# A nanobody against a death-on-curing family toxin

An arginine projects from a helix of the target, a type II toxin-antitoxin system death-on-curing family toxin from Companilactobacillus. Around it lies a largely helical site where aliphatic side chains mix with charged ones. The binder is a 120-residue nanobody (VHH). All structures and binding outcomes here are a model's in silico predictions, not measurements.

Target sequence: MTKNIKYLSAKEIAIINLGIVGDRHRIKFPNKLEIVETIPKSDFFGKEMYDTIAKKAGILFIKLINLHCFDDGNKRTALISLDMFLDRNGFIINLSESELAEFAIRIAKTDERNLSYDEIYRYIEKNIIYKTFS

Starting nanobody: QVQLQESGGGSVQAGGSLRLSCVASGSIFRNGFRDWYRQAPGKQRELVAGILGDIPIDYGDFVKGRFTISRDNAKNTVYLQMDSLKPEDTAVYYCAAGYRVSAATVYTYWGHGTQVTVSS

Numbering runs sequentially along each chain and follows no antibody scheme. In the starting complex, that arginine, Arg76, forms salt bridges with the nanobody's Asp35 and Asp58. The nanobody's Phe33 lies against target Arg76, Leu79 and Ile80, while CDR2 covers the helix around target Ala101. Each mutant is built on the best design so far, the incumbent, and compared with it.

## N31I

N31I, in CDR1, brings a large rise in predicted affinity. Asn31 only grazes target Glu97, whereas isoleucine settles against target Ile80, Asp83 and Leu100. The likely reason is that a branched hydrocarbon can cover this partly hydrophobic patch better than a polar amide can. The neighbouring binder residue, Arg30, also gains a hydrogen bond to the backbone of target Ile93. This mutant becomes the incumbent.

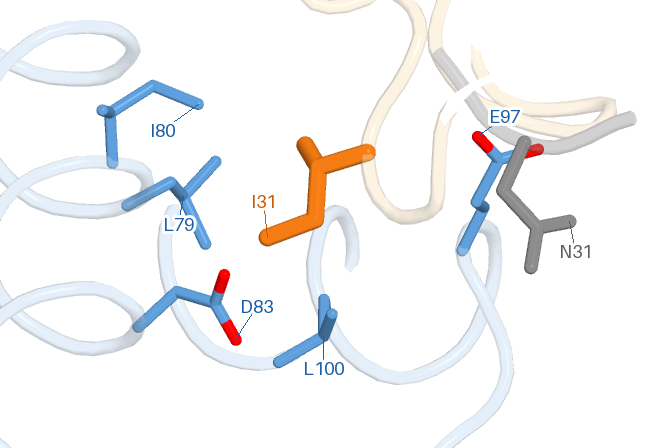
N31I near target Ile80, Asp83 and Leu100, with the old binder laid onto the new pose, the old side chain gray, the new one orange and target residues blue. Only one of the repeated predictions is pictured each time, with dashes for its possible hydrogen bonds; the text counts only contacts that most of the models share.

## I31M and L52I

With I31M in CDR1 and L52I in CDR2, the modelled interaction gets weaker. Met31 keeps target Asp83 and Leu100, trades Ile80 for Leu79 and adds a backbone hydrogen bond to Glu97. Ile52 meets target Glu97 and Ala101 just as leucine does. Flexible methionine may fill the patch less snugly than isoleucine, but the two swaps cannot be judged separately. Neither is kept.

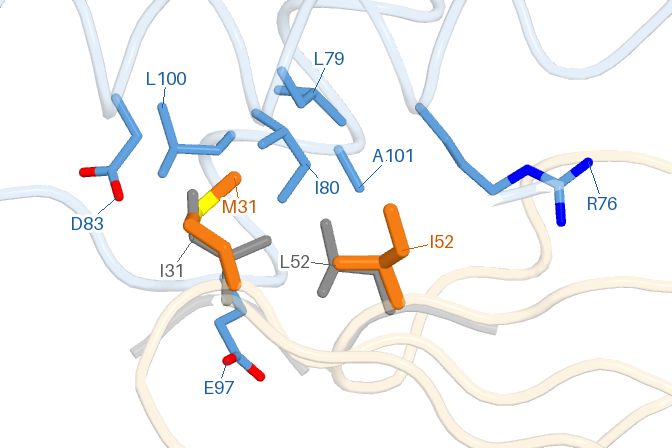
I31M and L52I among target Leu79, Ile80, Asp83, Glu97, Leu100 and Ala101.

## R100Y

R100Y, in CDR3, leaves predicted affinity about level. Arg100 pairs with target Asp83 and Asp87 in the starting design, but has no stable partner in the incumbent. Tyrosine lays its ring against target Ile80, Asp83 and Met84. The contacts do not explain why this added packing brings no clear gain, and the incumbent stays.

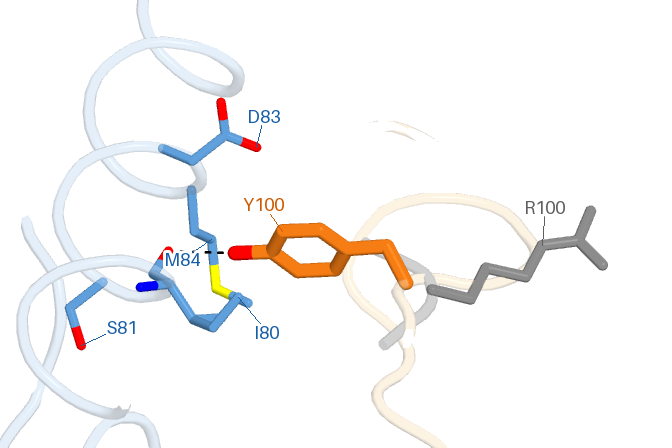
R100Y beside target Ile80, Asp83 and Met84.

## G98L and R100Y

Combining G98L with R100Y in CDR3 is predicted to stabilize the complex. Gly98 has no side chain to offer, while leucine reaches target Ile20. Tyr100 again covers target Ile80, Asp83 and Met84, and the nanobody's framework Tyr37 gains a hydrogen bond to target Arg24.

Since R100Y alone is neutral, the gain appears to come from adding Leu98, at least alongside Tyr100, probably through hydrophobic contact with Ile20. Both swaps are carried forward.

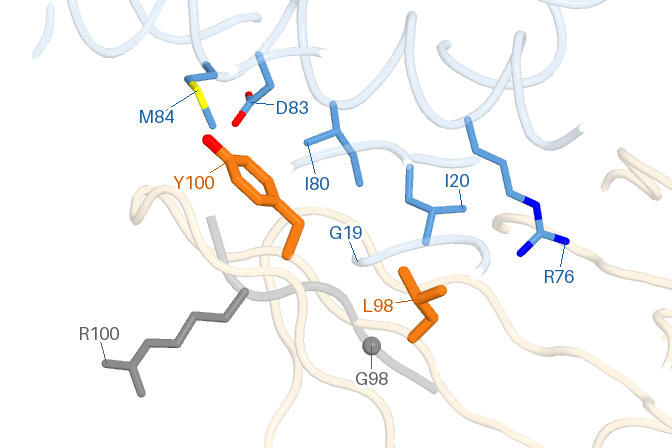
G98L and R100Y with target Ile20, Ile80, Asp83 and Met84.

## D35E and V106W

The mutant carrying D35E in CDR1 and V106W in CDR3 underperforms by a wide margin in silico. Glu35 retains the salt bridge to target Arg76. Val106 rests on target Gly19 and Ile20, and tryptophan extends that footprint to Ile16 and Ile80. Broader contact need not mean a better fit: the bulky ring or the longer acid may disturb the surrounding packing, though this pair cannot show which. Both swaps are dropped.

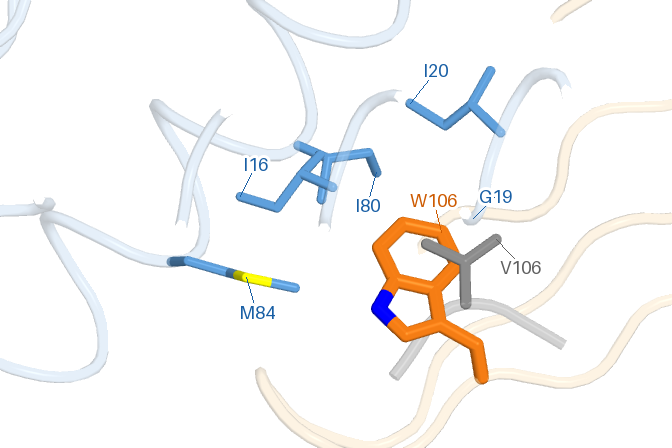
V106W against target Ile16, Gly19, Ile20 and Ile80.

## I55V

Predicted affinity is essentially unchanged by I55V in CDR2. Valine touches the same target residues as isoleucine, Ser98, Ala101 and Glu102, which suggests that the extra carbon contributes little. The incumbent keeps Ile55.

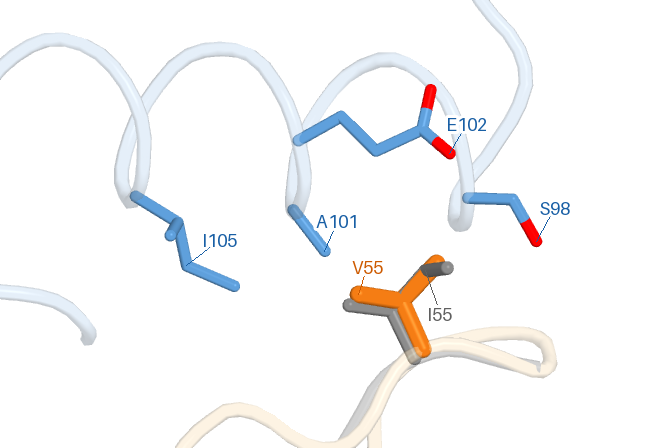
I55V over target Ser98, Ala101 and Glu102.

## L52I and Y100R

Predicted affinity falls sharply when L52I is paired with Y100R. Ile52 again preserves the contacts with target Glu97 and Ala101. Arg100 forms a salt bridge to target Asp83 and still touches Met84, but gives up tyrosine's contact with Ile80. The hydrogen bond from binder Tyr37 to target Arg24 also disappears.

Tyrosine may matter more now that Leu98 is present. However, L52I occurs in two weaker mutants and is never tested alone, so it could be responsible too. Neither swap is retained.

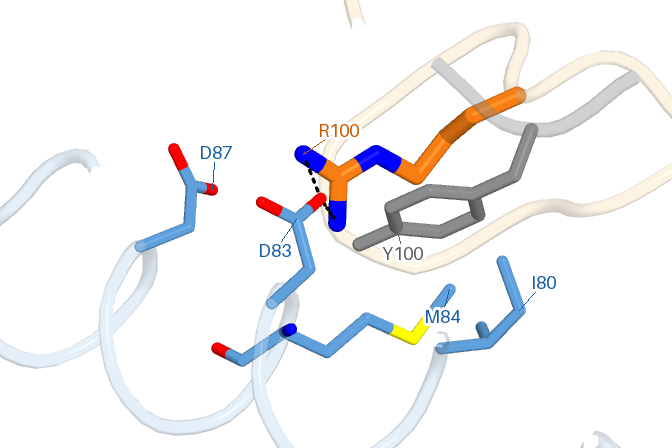
Y100R near target Ile80, Asp83, Met84 and Asp87.

## D58N

D58N, in CDR2, decreases predicted affinity. Aspartate forms salt bridges with target Lys75 and Arg76, while asparagine, similar in size but neutral, makes only glancing contact with them. This points to the negative charge as what suits this basic corner of the site. Asp58 stays.

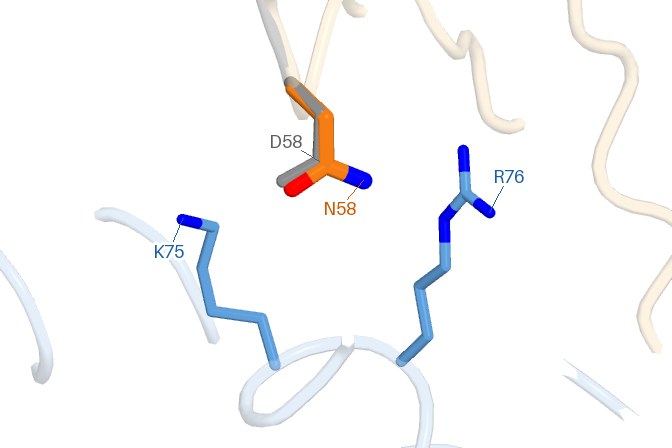
D58N facing target Lys75 and Arg76.

## I31K

The modelled interaction gets much weaker with I31K. Isoleucine sits against target Asp83 and Leu100, but lysine leaves that patch and merely brushes Glu97. It forms no salt bridge despite the acids nearby. Together with the earlier asparagine, this suggests that position 31 needs hydrophobic packing more than polarity or charge. Ile31 remains.

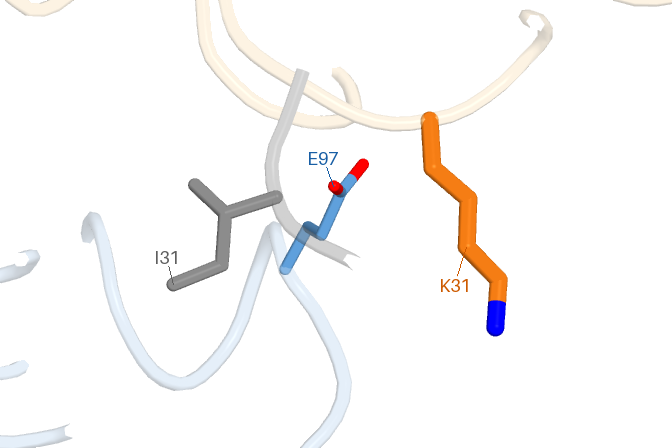
I31K near target Glu97, with the old binder laid onto the new pose.

## R30Q and S102F

R30Q in CDR1 and S102F in CDR3 are together predicted to destabilize the complex greatly. In the incumbent, Arg30 forms salt bridges with target Asp83 and Asp87, whereas neutral glutamine finds no lasting partner. Neither serine nor phenylalanine at binder position 102 engages the target steadily. The lost charge pairing is the likelier cause, although an indirect effect of Phe102 cannot be excluded. The incumbent stands.

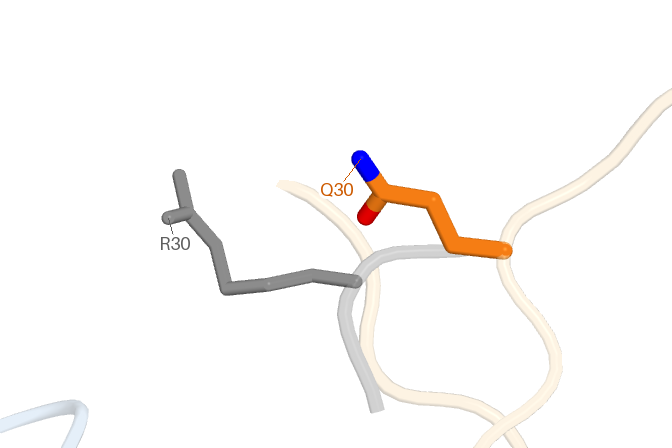
R30Q, with the old binder laid onto the new pose and no target residue close enough to be drawn.

## V106I

The V106I mutant outperforms the incumbent in silico. Valine contacts target Gly19 and Ile20, while isoleucine keeps Gly19 and reaches Ile80 in place of Ile20. One extra carbon may let this CDR3 residue fit better between the two target helices without the bulk of tryptophan. Binder Arg30 also shifts its packing from target Asp83 to Asp87. The swap is carried forward.

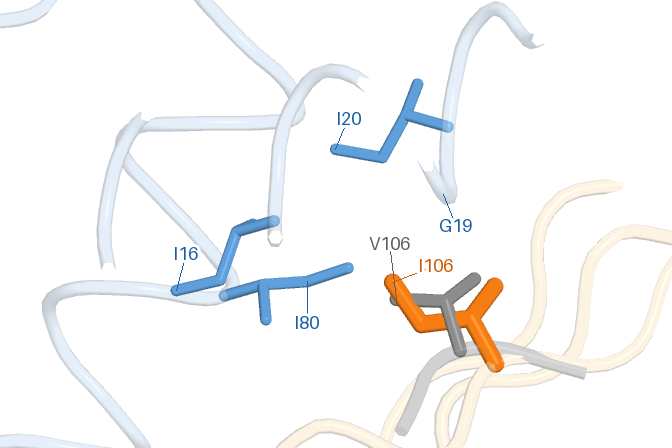
V106I among target Ile16, Gly19, Ile20 and Ile80.

## Y100A

With Y100A, predicted affinity falls. Tyrosine covers target Ile80 and Asp83, but alanine reaches only Ile80, and binder Arg30 loses its salt bridge to target Asp87. In this background the ring appears useful, both for its own packing and perhaps for keeping Arg30 in place. Tyr100 is retained.

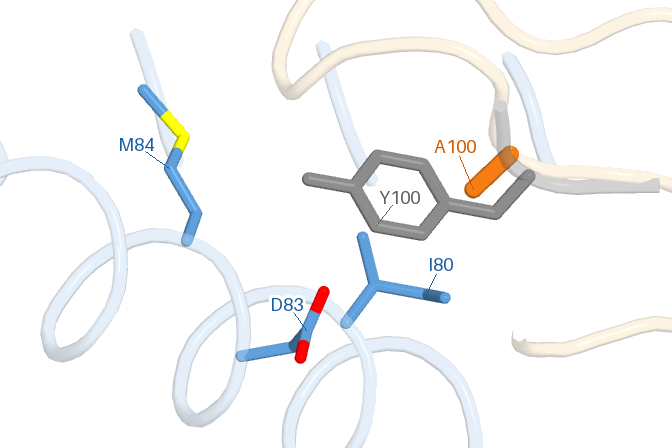
Y100A beside target Ile80, Asp83 and Met84.

## F33Y and G50S

A large decrease in predicted affinity follows F33Y in CDR1 combined with G50S in CDR2. Tyr33 still lies against target Arg76 and Ile80 and adds a hydrogen bond to the Arg76 backbone, but loses phenylalanine's contact with Leu79. Ser50, like glycine, scarcely reaches Arg76. The added hydroxyl at either position could crowd the interface, and their effects are not separated. Both swaps are discarded.

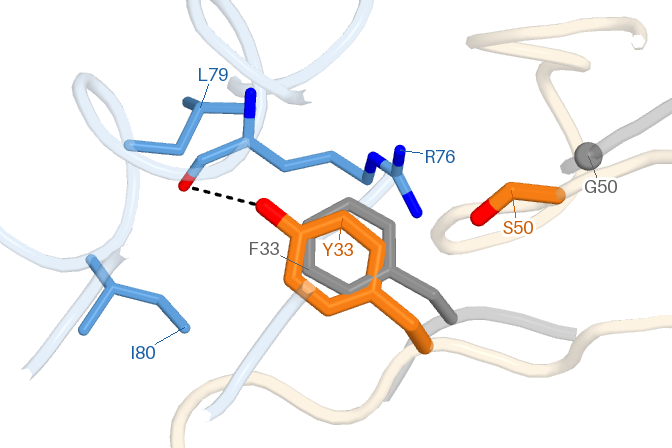
F33Y and G50S around target Arg76, Leu79 and Ile80.

## R30Y

R30Y makes the modelled interaction far weaker. The salt bridges to target Asp83 and Asp87 vanish, and tyrosine only skims Asp83, Ile93 and Glu97. Binder Ile31 also loses contact with target Ile80. This single swap supports the reading suggested by R30Q, that the acidic pair favors a positive partner. Arg30 stays.

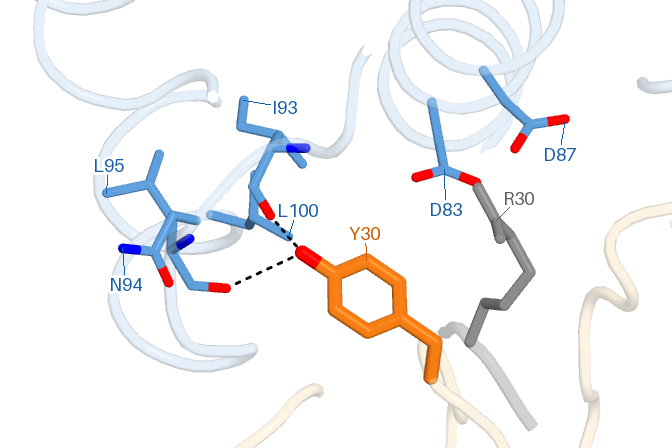
R30Y near target Asp83, Asp87 and Ile93.

## F33Q

F33Q causes a steep fall in predicted affinity. Glutamine keeps contact with target Arg76 but loses Leu79 and Ile80, and the binder's Tyr37, Ile57 and Tyr100 each lose an interaction as well. A flexible amide seems a poor substitute for a nonpolar ring that may steady much of the interface. Phe33 is kept.

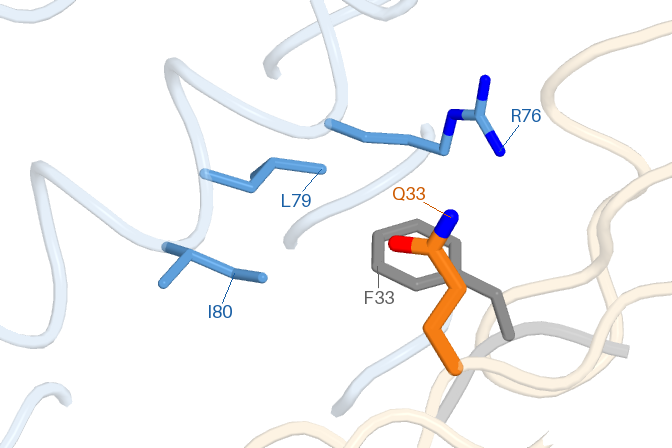
F33Q with target Arg76, Leu79 and Ile80.

## The resulting design

The best design overall carries N31I, G98L, R100Y and V106I. It far outperforms the starting nanobody in silico, and its interface is predicted with confidence.

Final nanobody: QVQLQESGGGSVQAGGSLRLSCVASGSIFRIGFRDWYRQAPGKQRELVAGILGDIPIDYGDFVKGRFTISRDNAKNTVYLQMDSLKPEDTAVYYCAALYYVSAATIYTYWGHGTQVTVSS

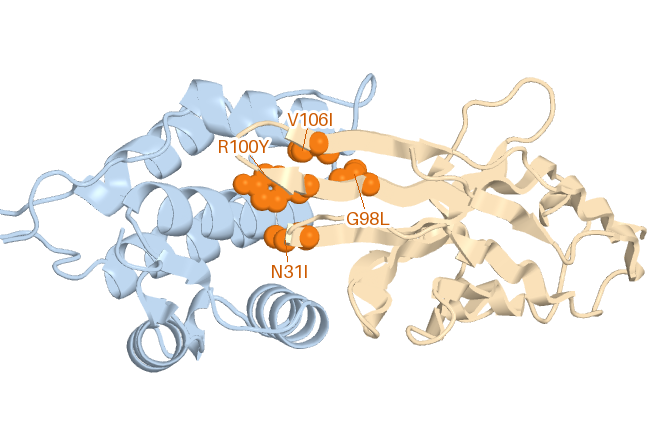
The whole final complex, with the target pale blue, the binder pale orange and the side chains that differ from the start as orange spheres.

## What this target wants from a binder

The predictions favor a hydrophobic centre around target Ile80, flanked by complementary charges. On the binder, that means branched, nonpolar Ile31, the unsubstituted ring of Phe33, mid-sized aliphatic side chains at 98 and 106, and Tyr100 alongside Leu98. Positive Arg30 serves target Asp83 and Asp87, while negative Asp58 serves Lys75 and Arg76. Binder Asp35 also pairs with Arg76, and position 55 accepts either isoleucine or valine.

They disfavor asparagine or lysine at 31, glutamine at 33, alanine at 100, and loss of charge at 30 or 58. I31M, D35E, G50S, L52I, F33Y, Y100R, S102F and V106W all appear in weaker double mutants, so they call for caution even though their individual effects are unresolved. Added bulk or a new hydrogen bond is no guarantee of higher predicted affinity at this site.